How does a small helical protein grip a surface that is part grease and part charge? The site here, on a Myxococcota protein containing the N-terminal domain of the co-chaperone DjlA, sets a helix bearing isoleucines, a methionine and a histidine beside loops with acidic side chains and exposed backbone. A binder must cover the nonpolar patches without stranding the polar groups. All the structures and binding outcomes that follow come from computation, and none is a measurement.

The target sequence is MNFDARLLTTFQAIHAKPSPAEASAIIDVARLAAAADKRSDIAETMVLIGISHMICEMAGIQDLDLSHKIDANRLLSIGEHLVPNGARELAFACAYLVVFQDLDLTPEEKQLIDALPGALVLDPDRAKQLGTEMEALVRSSRG

The starting design, a 72-residue minibinder that meets the site with two helices, is NEEEEKEELEEILTDLRAFLFQIFYKFYQFIQKLKEKGGEEAEELAEELMEVYEELMEVAEEIFKKLEKKIQ

Each candidate carries replacements in the binder and is compared with the parent sequence, the best design up to that point.

Are Y25→R and K26→F harmful or helpful to the complex? In the first helix, Y25 rests against target S52, H53 and L66, while K26 only grazes target Q62 and D63. The pair is predicted to be harmful, and the candidate has no reliable placement on the target. A flexible, charged arginine is probably a poor substitute for a ring on this partly nonpolar patch, though K26→F may contribute.

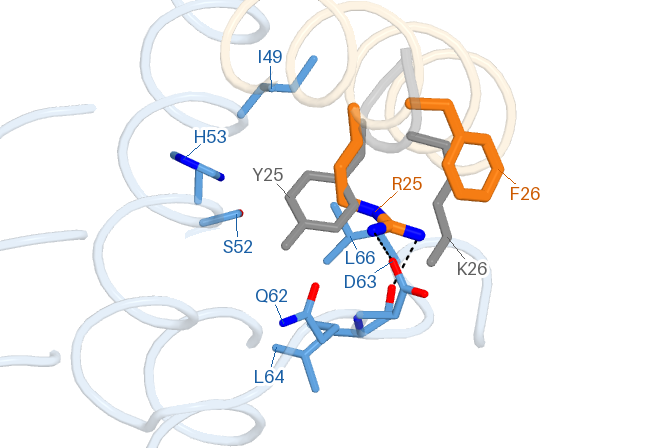
Y25→R and K26→F are shown near target S52, H53, Q62, D63 and L66, with old side chains gray, new ones orange and target residues blue. Only one of the repeated predictions is pictured each time, with dashes for its possible hydrogen bonds; the description keeps to bonds found in a majority of the models.

What is the verdict on F21→L with Y28→L? Both rings belong to the first helix, F21 lying against target L48, I49 and L66, and Y28 against target I49, G50 and H53. The prediction is detrimental, with no trustworthy binding pose. Leucine is hydrophobic but lacks a broad, flat face, which could matter at either position.

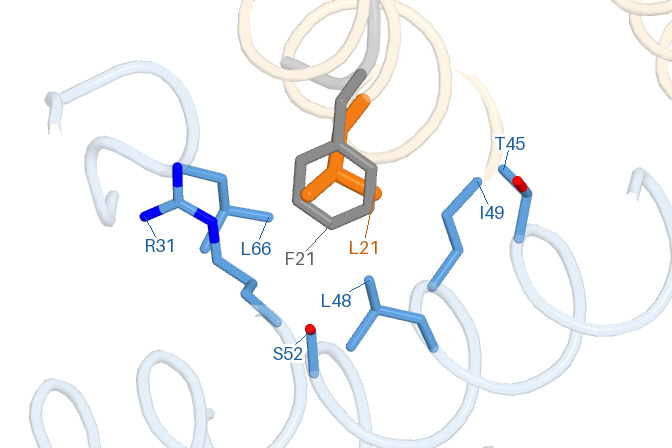
F21→L is shown with target L48, I49 and L66.

Might the K33→E candidate be expected to bind more poorly? K33, in the first helix, merely brushes target Q62. Predicted binding is similar despite the charge reversal. E33 makes the same glancing contact, so the position seems too peripheral here for its charge to matter much.

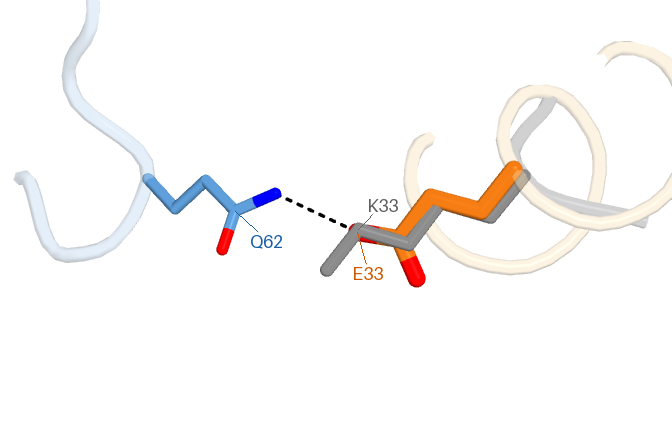
K33→E is shown beside target Q62.

Do Y25→F, Q32→M and K33→F harm or help? Y25 sits on target S52, H53 and L66, Q32 leans on target H53, and K33 skims target Q62. The computed effect is roughly neutral, but the binder moves. F25 now meets target L32, L75, L112 and L116, M32 meets target E108, and F33 has no steady partner. Contacts with target S40 and D41 are lost, so this candidate says little about the original site.

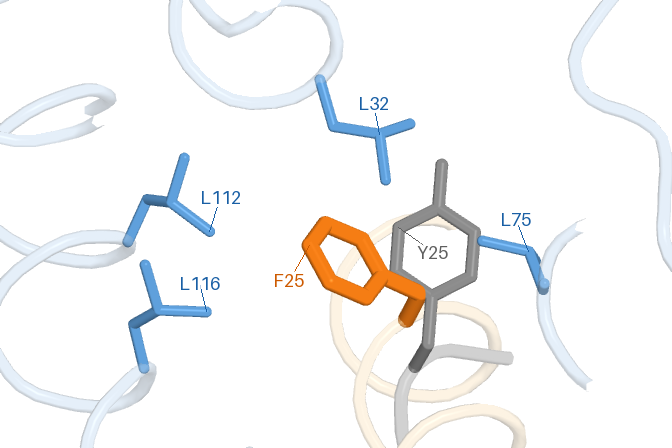
Y25→F is shown with target L32, L75, L112 and L116, the old binder laid onto the new pose.

And the verdict on F21→W, K26→R and Q32→L? F21 covers target L48, I49 and L66, K26 is just within reach of target Q62 and D63, and Q32 touches target H53. The prediction is neutral. W21 trades target I49 for R31, A34 and T45, R26 forms a salt bridge with target D63, and L32 stays on target H53. Bulk seems tolerated at position 21, but the new contacts bring no net gain.

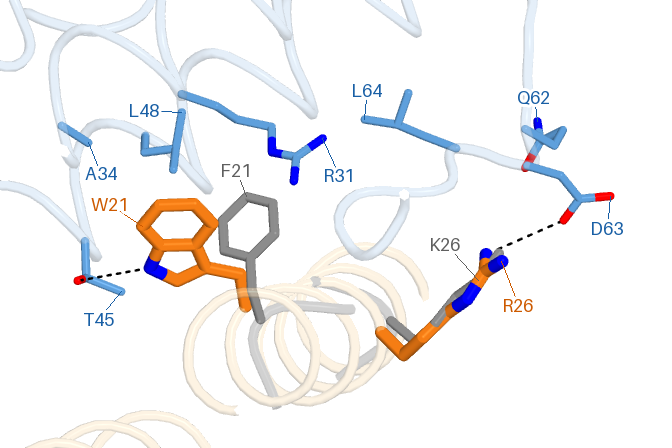
F21→W and K26→R are shown with target R31, A34, T45, L48 and D63.

Should R17→Q, Y53→T and E61→D be expected to weaken binding? R17, in the first helix, hydrogen-bonds to target S40. In the second, Y53 grazes target I49, while E61 lies along target S40, D41 and I42 and hydrogen-bonds to that isoleucine's backbone. Poorer binding is indeed expected, and no dependable pose emerges. Every replacement shortens a side chain, so lost reach is a plausible cause.

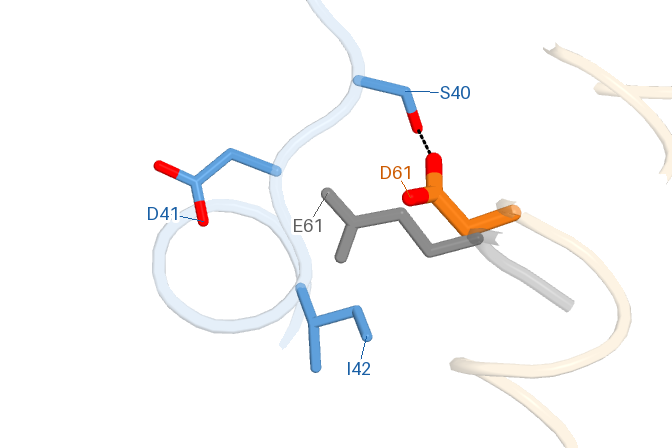
E61→D is shown with target S40, D41 and I42.

Is M57→F harmful or helpful? M57, in the second helix, nestles among target I42, T45 and M46. The replacement is predicted to be harmful, leaving the binder without a convincing placement. Both residues are nonpolar, which points to shape: methionine can bend into a space that a rigid ring may not fit.

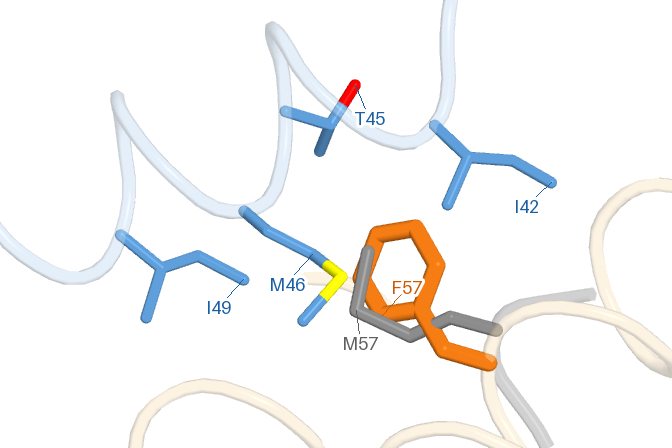
M57→F is shown with target I42, T45, M46 and I49.

What is the verdict on R17→Y with A18→V? R17 hydrogen-bonds to target S40, and its neighbor A18 touches target S67. The modelled effect is neutral. Y17 hydrogen-bonds to target T45 instead, and V18 stays on target S67. Binder Q22 loses its bond to the backbone of target L64, and binder E61 leaves target D41, so gains and losses may cancel.

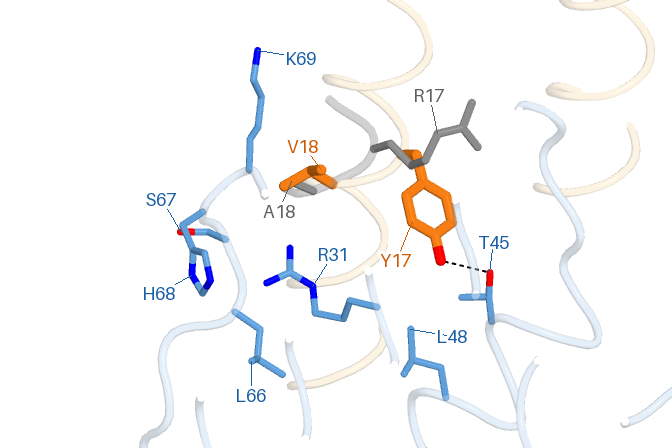
R17→Y and A18→V are shown with target T45, L66 and S67.

Might F19→Y, Y28→F and E54→K be expected to bind more poorly? F19, in the first helix, brushes target S67, Y28 covers target I49, G50 and H53, and E54, in the second, rests on target M46. Predicted binding is similar, although the pose is too uncertain to read contacts from. That is only weak evidence that Y28 can spare its hydroxyl.

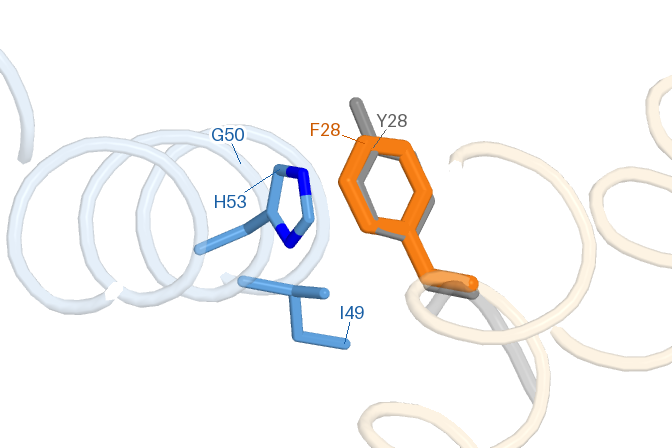
Y28→F is shown with target I49, G50 and H53.

Are F21→L and E61→F harmful or helpful together? F21 contacts target L48, I49 and L66, while E61 runs along target S40, D41 and I42, with a hydrogen bond to the backbone. They are predicted to be helpful, and this candidate becomes the parent sequence. L21 keeps target I49 and L66, and binder Y25 gains target L64. F61 gives up the hydrogen bond but extends its packing to target T45. Swapping an acid beside target D41 for a ring that covers I42 could explain the gain, though neither replacement is tested alone.

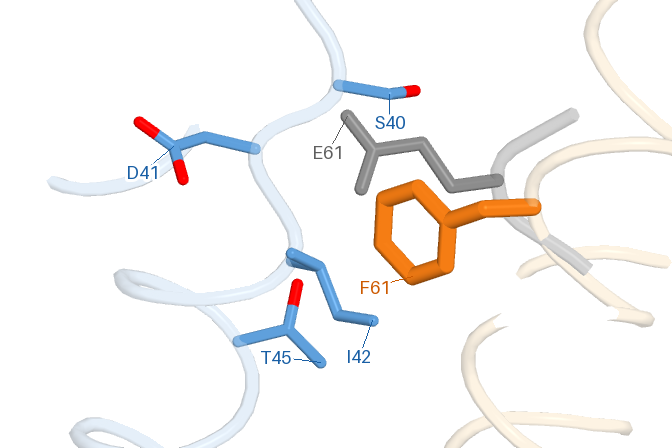
E61→F is shown with target S40, D41, I42 and T45.

What of A18→Y, Y28→L and F61→L? A18 sits against target S67, Y28 spans target I49, G50 and H53, and F61 covers target S40, D41, I42 and T45. The predicted verdict is strongly detrimental, with no credible pose. Leucines may cover less than the rings did, and tyrosine may crowd position 18. Both candidates with Y28→L fare badly, which makes it a suspect.

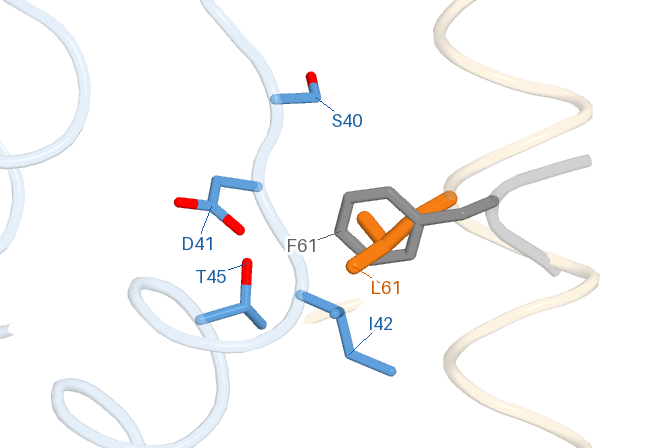
F61→L is shown with target S40, D41, I42 and T45.

Would Q22→A with Y28→F be expected to bind more poorly? Q22, in the first helix, hydrogen-bonds to the backbone of target L64, L66 and S67, while Y28 lies over target I49, G50 and H53. Poorer binding is expected, and the placement is unreliable. Since Y28→F appeared earlier in a neutral candidate, the likelier cause is that alanine cannot satisfy the loop's backbone as glutamine's amide does.

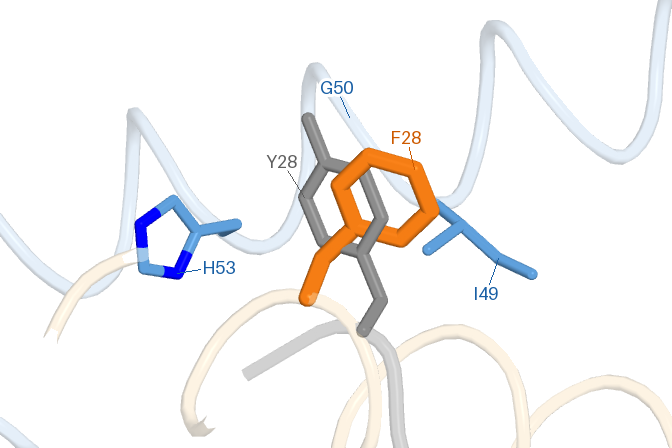
Y28→F is shown with target I49, G50 and H53, the candidate laid onto the parent's pose.

Do A18→H, Q22→Y and E68→Y harm or help? A18 touches target S67, Q22 holds the backbone of target L64, L66 and S67, and E68, in the second helix, has no steady partner. The set is predicted to be harmful. H18 stays on target S67 and Y68 remains unengaged, while Y22 turns to hydrogen-bond with target D63. That bond probably fails to repay the lost grip on the backbone.

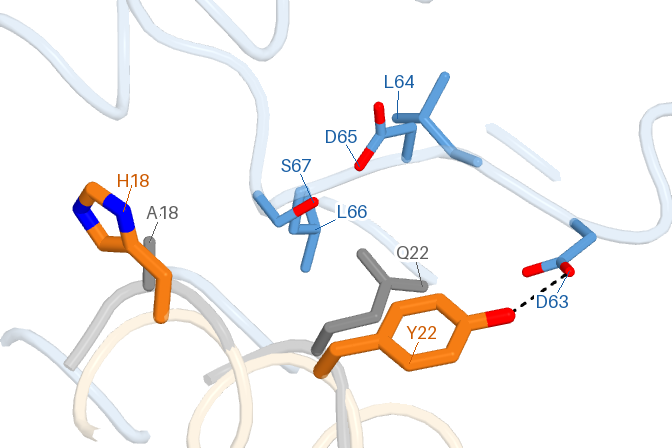
Q22→Y and A18→H are shown with target D63, L64, D65, L66 and S67.

What is the verdict on Q32→M alone? Q32 leans on target H53. The prediction is neutral. M32 leans on the same histidine, suggesting that this contact does not need an amide. Elsewhere, binder D15 picks up a salt bridge with target K69, and binder Y25 slips off target L64.

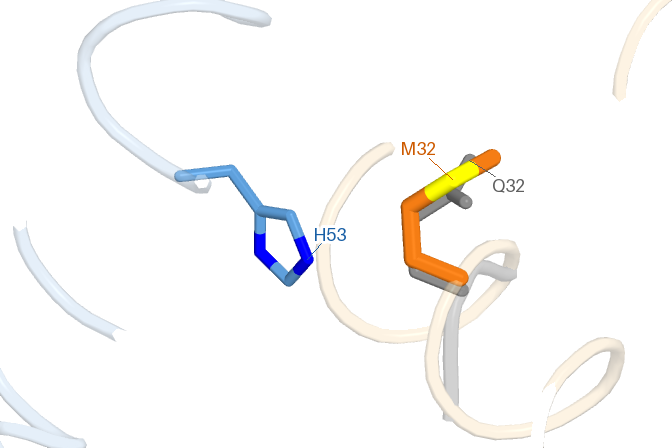
Q32→M is shown beside target H53.

Might the Q29→R candidate be expected to bind more poorly? Q29, in the first helix, hydrogen-bonds to the backbone of target Q62. It is in fact predicted to bind far better, and becomes the parent sequence. R29 keeps that bond, packs against target H53 and C56, hydrogen-bonds to the histidine, and forms salt bridges with target E57 and D63. Binder Y25 also leaves target H53, gaining target I49 and hydrogen bonds to D63 and the L64 backbone. Arginine's length and positive charge seem well matched to this acidic junction of helix and loop.

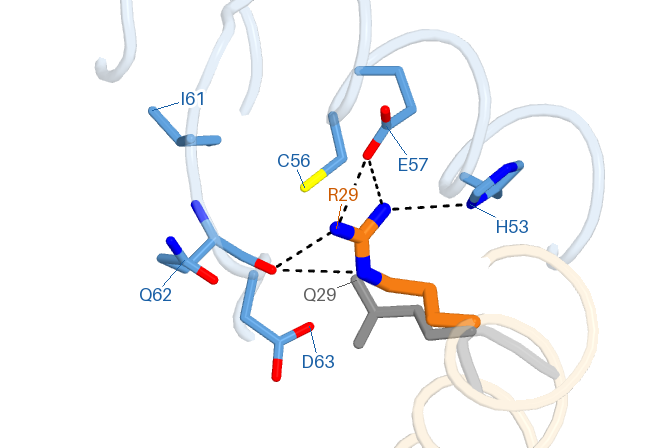
Q29→R is shown with target H53, C56, E57, Q62 and D63.

Are D15→E, F24→V and R29→N, all in the first helix, harmful or helpful? D15 pairs with target K69, F24 grazes target I49, and R29 engages target H53, C56, E57, Q62 and D63. They are predicted to be very harmful. E15 loses the salt bridge, V24 still grazes target I49, and N29 retains only a hydrogen bond to target H53. Binder Q22 and Y25 also lose bonds to the loop. Short, uncharged asparagine is the likeliest main cause.

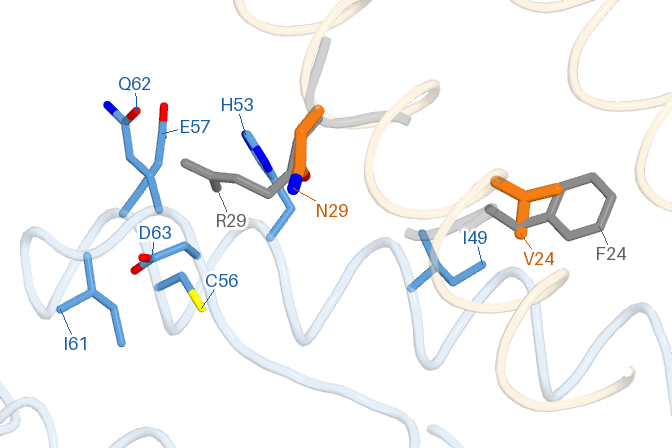
R29→N and F24→V are shown with target I49, H53, C56, E57 and D63.

And the verdict on Y25→R with R29→L? Y25 packs against target I49, S52, L64 and L66 and hydrogen-bonds to the loop, while R29 bridges target E57 and D63. The prediction is strongly detrimental, with no dependable pose. Leucine cannot pair with acids, and an arginine one helical turn away apparently cannot stand in, perhaps because it displaces a useful ring.

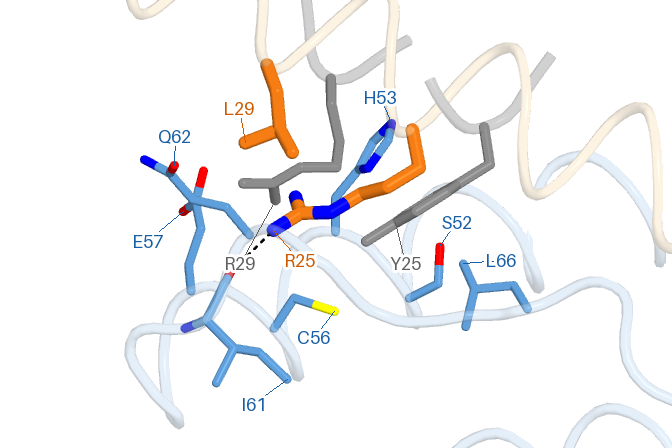
Y25→R and R29→L are shown with target S52, H53, C56, E57 and L66.

Should R17→K, F19→K and Q32→M be expected to weaken binding? R17 hydrogen-bonds to target S40, F19 skims target S67, and Q32 rests on target H53. The candidate is instead predicted to bind better, and all three replacements join the parent sequence. Each new residue keeps its predecessor's partner, so the contacts do not explain the gain. Q32→M alone was neutral in an earlier parent.

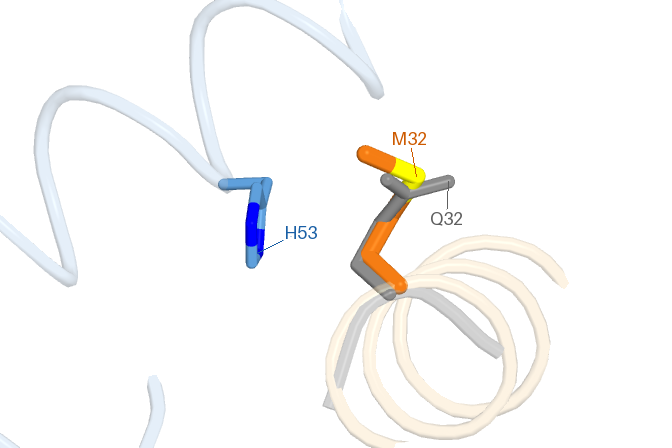
Q32→M is shown against target H53.

Are L21→I, Y25→F and E43→L harmful or helpful? L21 touches target I49 and L66. Y25 packs against target I49, S52, L64 and L66 and hydrogen-bonds to D63 and the L64 backbone, while E43, in the second helix, has no steady partner. They are predicted to be helpful, and all are kept. I21 exchanges target L66 for T45, and L43 stays unengaged. F25 loses the hydrogen bonds but adds target H53 and C56. Broader packing may outweigh the hydroxyl, though the credit cannot be divided.

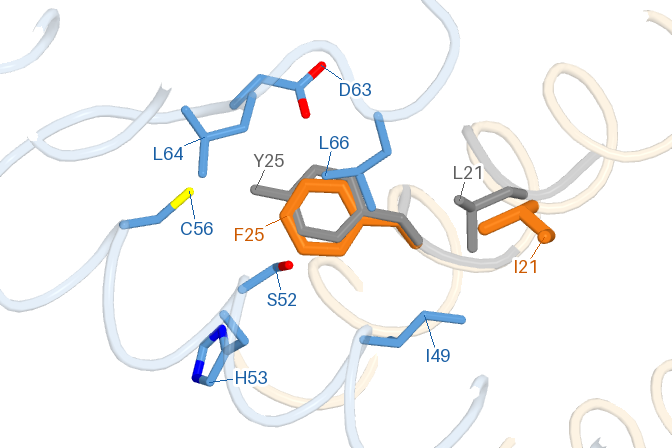
Y25→F and L21→I are shown with target I49, S52, H53, C56, L64 and L66.

This last candidate is the best overall, with a confidently modelled interface and far better predicted binding than the start. It carries R17→K, F19→K, L21 in turn replaced by I21 in place of the original F21, Y25→F, Q29→R, Q32→M, E43→L and E61→F.

Its sequence is NEEEEKEELEEILTDLKAKLIQIFFKFYRFIMKLKEKGGEEALELAEELMEVYEELMEVAFEIFKKLEKKIQ

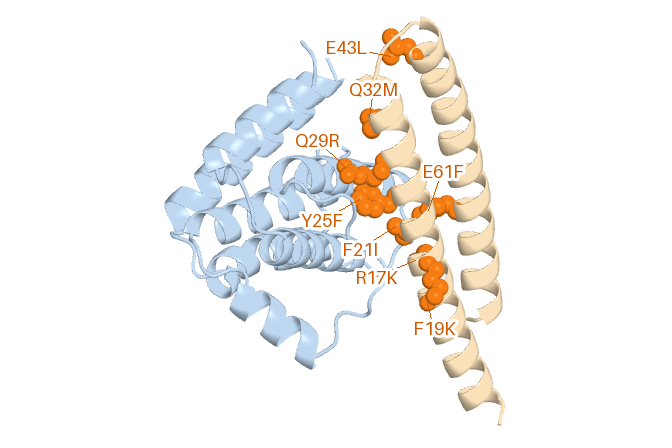
The whole final complex is shown with the target pale blue, the binder pale orange and the side chains that differ from the start as orange spheres.

What, then, does this target want from a binder? The predictions most clearly favor arginine at binder position 29, reaching target H53, C56 and E57 and the adjoining loop. In the final model, binder K33 and K26 add salt bridges to target E57 and D63. Glutamine is favored at position 22, where its amide holds the backbone of target L64, L66 and S67.

For packing, the predictions favor aromatic rings at binder positions 25 and 28 over the target helix around I49 and H53, flexible methionine at 57 among target I42, T45 and M46, and phenylalanine at 61 over target S40 to I42. Position 21 accepts hydrophobic residues of several sizes, and 32 is similarly forgiving.

The predictions disfavor a ring at position 57. With less certainty, because the replacements come in groups, they also disfavor arginine at 25, leucine at 28 or 61, aspartate at 61, and giving up either Q22 or R29.